A tryptophan on one strand of the target, a DUF2190 family protein from the TACK group of archaea, lies among phenylalanines and other nonpolar side chains. A minibinder of 66 residues is modelled against this surface. Every effect described rests on a score for a predicted interface, so structures and outcomes alike are computed, not measured.

Target sequence: MPVVTVKHTFILNRVKGRNMLFIWADAEVADGENIYARDLGLKTIYDAEVHSNDANINASGTVIRPGSYDNYITVYGSDVSGTVAVAAGSFSAIVKAIGI

Starting binder: MSDGVRRLGYELKDGQPVIYVEPENEEAYEVVFKIIREISDEVENPDVSAEELMELLEEKLEELEQ

The binder's second strand pairs with the target strand around Thr9 and Ile11, while its first helix and the following loop cover target Leu12, Phe22 and Trp24. All substitutions are in the binder. Each mutant is made from, and compared with, the best design so far, initially the starting binder.

What happens with Ile19Pro + Leu53Ile, when Ile19 makes backbone hydrogen bonds to target Thr9 and Ile11, and Leu53 rests on target His8, Phe10 and Trp24? Predicted binding is greatly reduced. Ile53 keeps those contacts, but Pro19 loses the bond to target Thr9. Proline has no amide hydrogen to donate, which probably weakens the strand pairing.

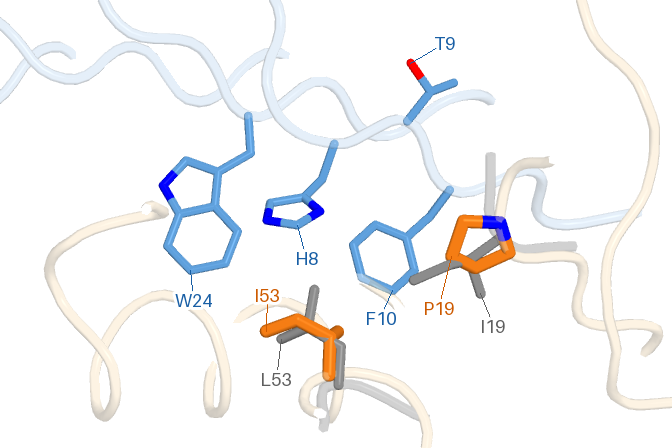
Ile19Pro and Leu53Ile beside target His8, Thr9, Phe10 and Trp24, with old side chains gray, new ones orange and target residues blue. Dashes in these pictures mark polar contacts in a single prediction; the description keeps to bonds found in a majority of the models.

Ser40 touches target Phe22 and Trp24 and hydrogen-bonds to target Lys96, while Pro46 lies against target Lys7, Trp24 and Ile94. How does Ser40Met + Pro46Ser fare? Predicted binding is essentially unchanged. Both positions lose touch with the tryptophan, but Ser46 keeps a backbone bond to target His8 and adds a hydrogen bond to target Asp26, perhaps offsetting the lost packing.

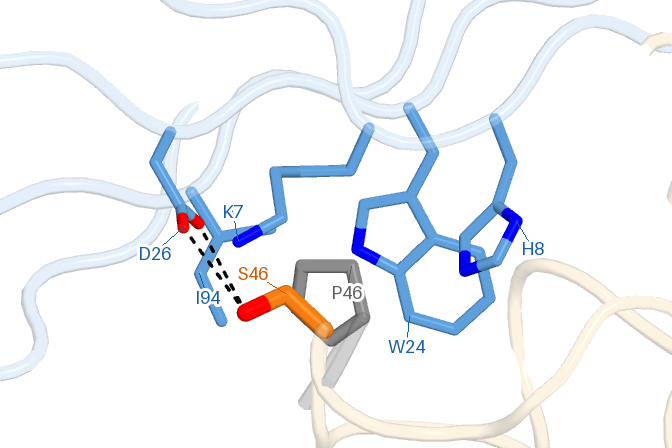
Pro46Ser with target Lys7, His8, Trp24, Asp26 and Ile94.

What about Pro46Gly + Asp47Gln, which replaces that proline and a neighbor salt-bridged to target Lys7? This mutant is far inferior by the score. Neither new residue holds a steady contact, and binder Asn45 takes over the bond to target His8. A flexible glycine and the missing charge may together unsettle the loop.

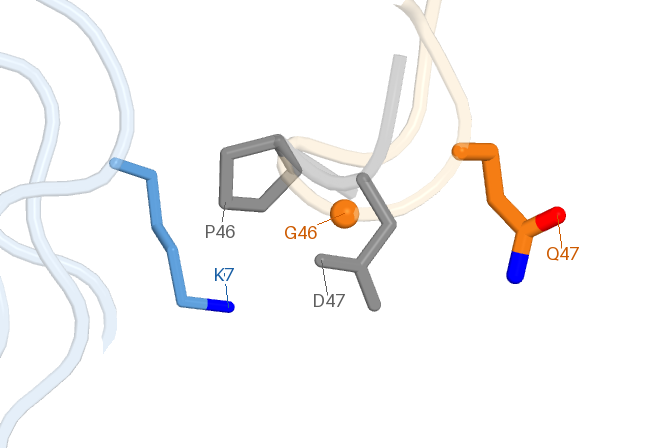
Pro46Gly and Asp47Gln near target Lys7, with the old binder laid onto the new pose.

Val21 pairs through its backbone with target Ile11 and Asn13, and Tyr29 covers target Leu12, Arg14 and Met20. What does Val21Trp + Tyr29Ile do? The predicted effect is negative. Trp21 reaches target Leu12 but loses the backbone bonds, and Ile29 no longer meets target Arg14. The bulky indole may push the strands apart.

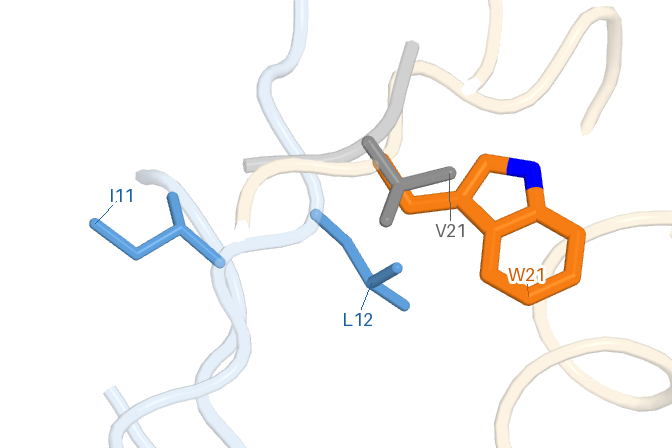
Val21Trp with target Ile11 and Leu12.

How does Val21Tyr + Ser40Ala compare, changing the same strand residue along with the serine bonded to target Lys96? It is less likely to bind, by the model. Tyr21 preserves the pairing and touches target Leu12, while Ala40 gives up the hydrogen bonds and the contact with target Phe22. Either the lost hydroxyl or crowding by the ring could be responsible.

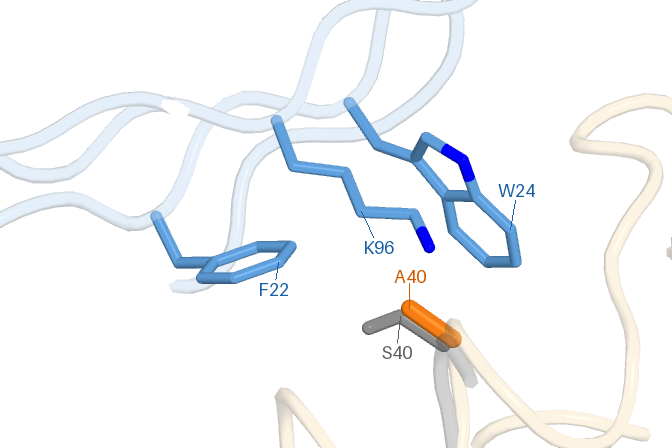
Ser40Ala with target Phe22, Trp24 and Lys96.

Pro23 grazes target Asn13, Glu26 forms a salt bridge with target Arg14, and Ile36 sits on target Phe10, Leu12 and Phe22. What follows from Pro23Thr + Glu26Asp + Ile36Phe? The combination is computed to be strongly unfavorable. Thr23 adds a backbone bond to target Asn13 and Asp26 retains the bridge, but Phe36 loses target Phe22. A rigid ring may fit poorly here, though the three substitutions cannot be separated.

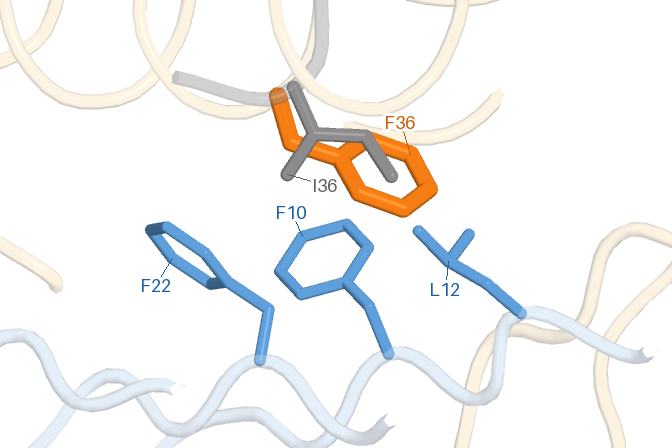
Ile36Phe with target Phe10, Leu12 and Phe22.

Consider Val21Asp + Arg37Asn + Val43Tyr, where Val21 pairs with the target strand, Arg37 brushes target Phe22 and Ile98, and Val43 leans on target Trp24. What is the result? Predicted binding falls sharply. The model finds no reliable placement for the binder, so new contacts cannot be read. A charge beside the nonpolar patch, or excess bulk against the tryptophan, is a plausible cause.

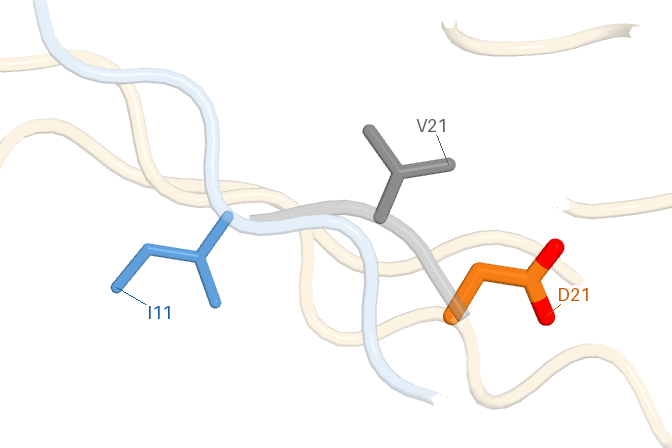
Val21Asp near target Ile11, with the mutant laid onto the earlier design's pose.

Gln16 touches target Val6 and hydrogen-bonds to target Thr9, and Phe33 contacts target Leu12 and Ile98. Where does Gln16Arg + Phe33Thr leave the design? It is about level by the score. Both new residues only skim the target, while binder Val21 and Pro23 now meet target Leu12. Neither original side chain appears essential, perhaps because others compensate.

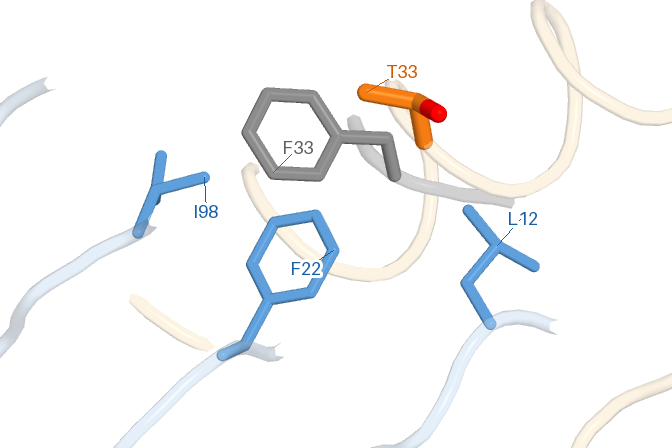
Phe33Thr with target Leu12, Phe22 and Ile98.

What comes of Ile36Asp + Leu53Thr, at two positions that both lie against target Phe10? The predicted effect is strongly negative. No dependable binding arrangement emerges. Polar groups are costly to bury against aromatic rings, which probably counts against this pair.

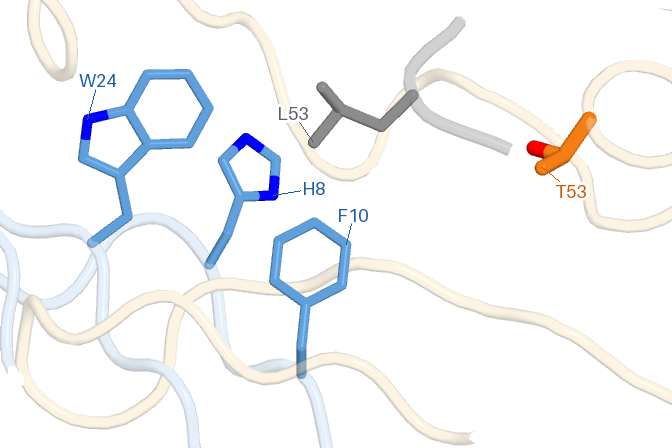
Leu53Thr with target His8, Phe10 and Trp24, the mutant laid onto the earlier design's pose.

And Phe33Leu + Ser40Thr, which alters the ring on target Leu12 and Ile98 and the serine beside target Phe22, Trp24 and Lys96? Predicted binding is improved, and this becomes the best design so far. Leu33 keeps both partners, Thr40 retains the packing and a hydrogen bond to the lysine, and binder Val48 now reaches the tryptophan. Threonine's extra methyl may fill space while preserving the hydroxyl, although leucine could also contribute.

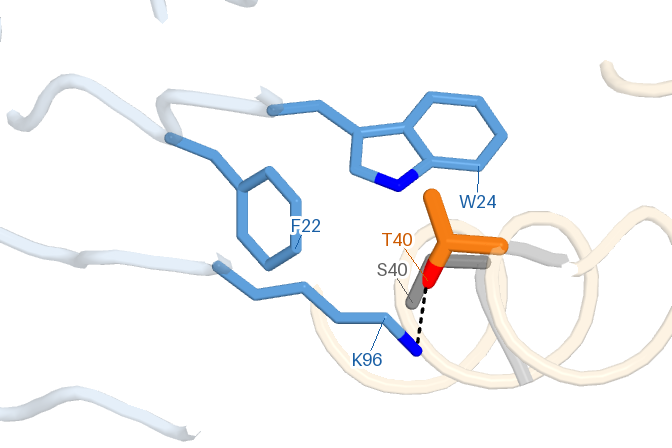
Ser40Thr with target Phe22, Trp24 and Lys96.

Glu22 rests on target Asn13, and Leu53 now contacts target His8 and Trp24. How does Glu22Met + Leu53His perform? It is much less likely to bind, by the model. Its position on the target is uncertain. As with threonine earlier, a polar residue at 53 may suit this aromatic surface poorly, but neither was tested alone.

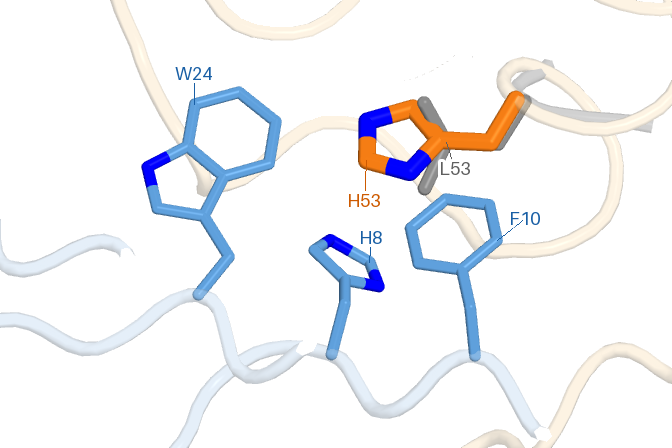
Leu53His with target His8, Phe10 and Trp24.

What is the effect of Gln16Lys + Tyr29Phe + Asn45Asp, given that Gln16 now just brushes target Val6 and Lys7, Tyr29 covers target Leu12, Arg14 and Met20, and Asn45 grazes target Trp24? The predicted effect is neutral. Lys16 makes no lasting contact, and Asp45 sits near the like charge of target Asp26. Phe29 keeps the tyrosine's partners, suggesting that the hydroxyl is dispensable.

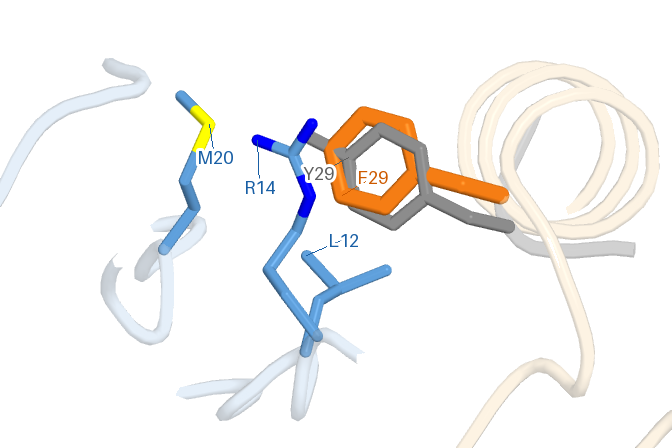
Tyr29Phe with target Leu12, Arg14 and Met20.

Binder Glu24 lies at the edge of target Val15, Arg37 only brushes target Phe22 and Lys96, and Asn45 grazes target Trp24. What does Glu24Ile + Arg37Tyr + Asn45Asp bring? This mutant is superior by the score, and all three substitutions are carried forward. Tyr37 settles against target Phe22 and Glu49, whereas Ile24 stays peripheral and Asp45 again nears target Asp26. The added aromatic packing is a likely explanation, though it is not isolated.

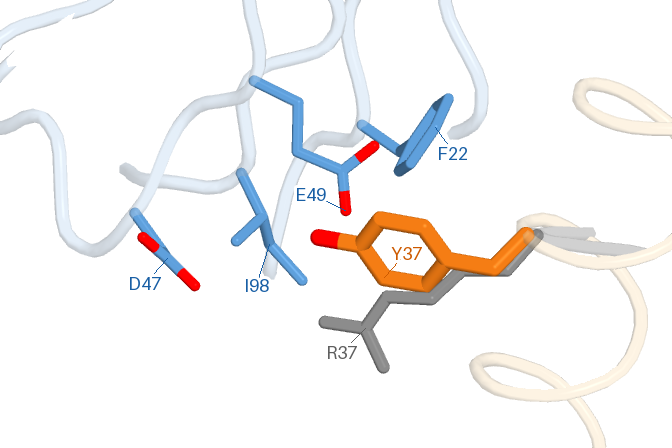
Arg37Tyr with target Phe22, Asp47, Glu49 and Ile98.

How does Leu8Ile + Ile19Val + Tyr29Phe turn out, when Leu8 has no steady target contact, Ile19 pairs with the target strand and touches target Phe10, and Tyr29 covers target Leu12, Arg14 and Met20? It is far inferior by the score. All three positions behave as before, so their contacts do not explain the drop. Since Phe29 was tolerated earlier, altered packing within the binder at 8 or 19 is one possibility.

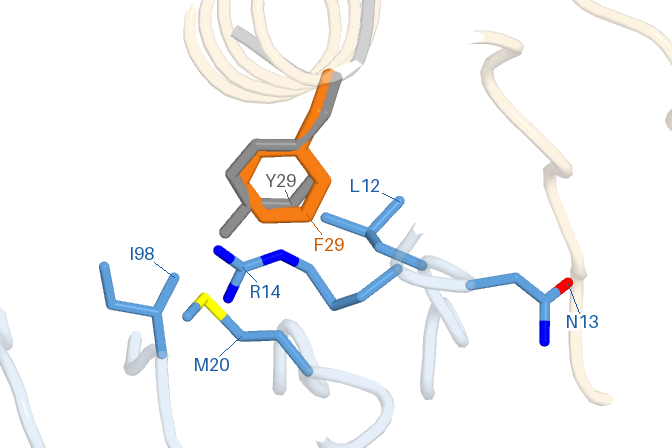
Tyr29Phe with target Leu12, Asn13, Arg14, Met20 and Ile98.

Gly4 makes no steady contact with the target, and binder Ile24 only skims target Val15. What does the model make of Gly4Ile + Ile24Arg? The pair is computed to be favorable and is kept. Ile4 stays clear of the target and Arg24 remains marginal, so the contacts offer no reason for the gain.

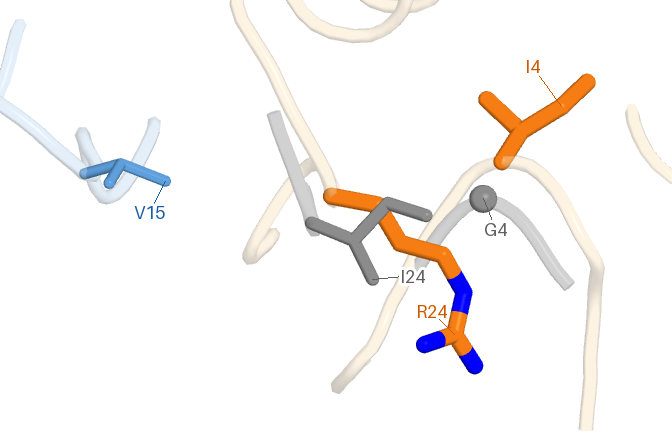
Gly4Ile and Ile24Arg, shown with target Val15.

What about Lys13Arg + Glu44Gly, where Lys13 has no lasting target partner and Glu44 grazes target Trp24 and Ile94? Predicted binding is about the same. Arg13 just reaches target Ile11, and Gly44 remains on the fringe, where side chains probably contribute little.

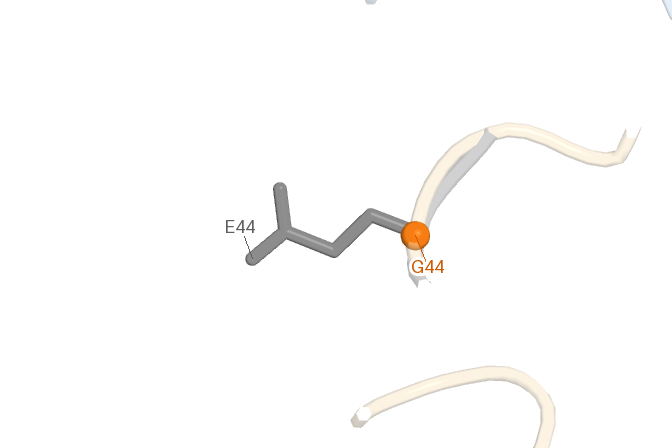
Glu44Gly, with no target residue close enough to be drawn.

Val21 pairs with target Ile11 and Asn13 and now touches target Leu12, while Thr40 sits among target Phe22, Trp24 and Lys96. How does Val21Ser + Thr40Trp fare? Predicted binding is greatly reduced. Ser21 keeps only its bond to the asparagine, and Trp40 leaves target Trp24 for target Ala97 and Ile98. Binder Pro17 now pairs with target Ile11, suggesting that the strand has slipped out of register.

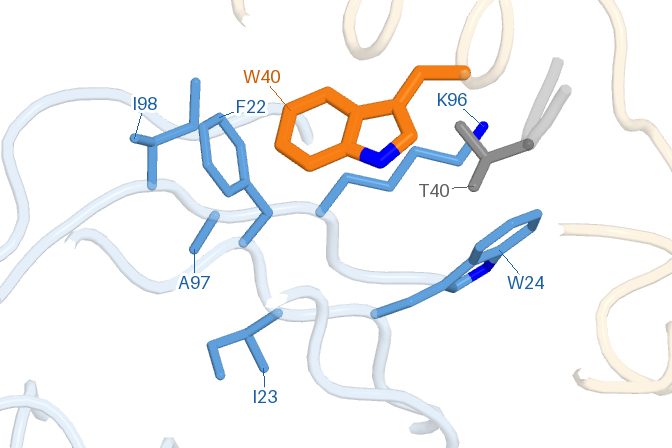
Thr40Trp with target Phe22, Ile23, Trp24, Lys96, Ala97 and Ile98.

The best design overall carries Gly4Ile + Glu24Arg + Phe33Leu + Arg37Tyr + Ser40Thr + Asn45Asp. It is far superior to the starting binder by the score, and its interface is predicted with confidence.

Final binder: MSDIVRRLGYELKDGQPVIYVEPRNEEAYEVVLKIIYEITDEVEDPDVSAEELMELLEEKLEELEQ

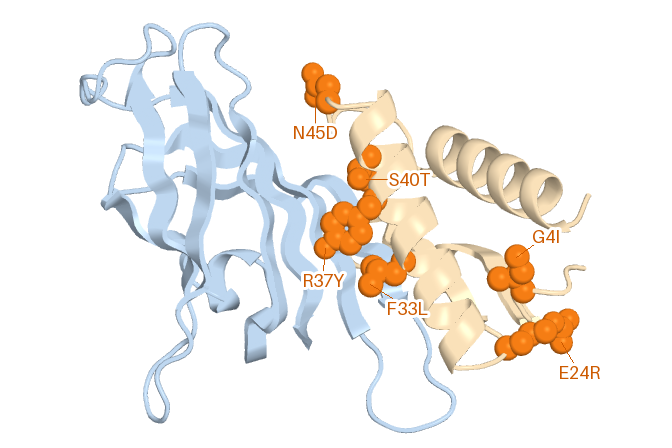
The final complex, with the target pale blue, the binder pale orange and side chains that differ from the start as orange spheres.

The predictions favor a binder that pairs a strand with target Thr9, Ile11 and Asn13, using Ile19 and Val21, and covers target Phe10, Leu12, Phe22 and Trp24 with aliphatic Ile36, Val43 and Leu53. They also favor a small hydroxyl-bearing residue at binder position 40 beside target Lys96, aromatic rings at 29 and 37, leucine at 33, and a loop around Pro46 that holds the backbone bond to target His8. Acidic binder residues Glu26 and Asp41 complement target Arg14 and Lys96.

Because substitutions came in groups, the warnings are inferences. The predictions argue against proline in the pairing strand, bulky or polar residues at 21, polar residues at 36 or 53, large rings at 36 or 40, and glycine at 46 combined with loss of the neighboring charge.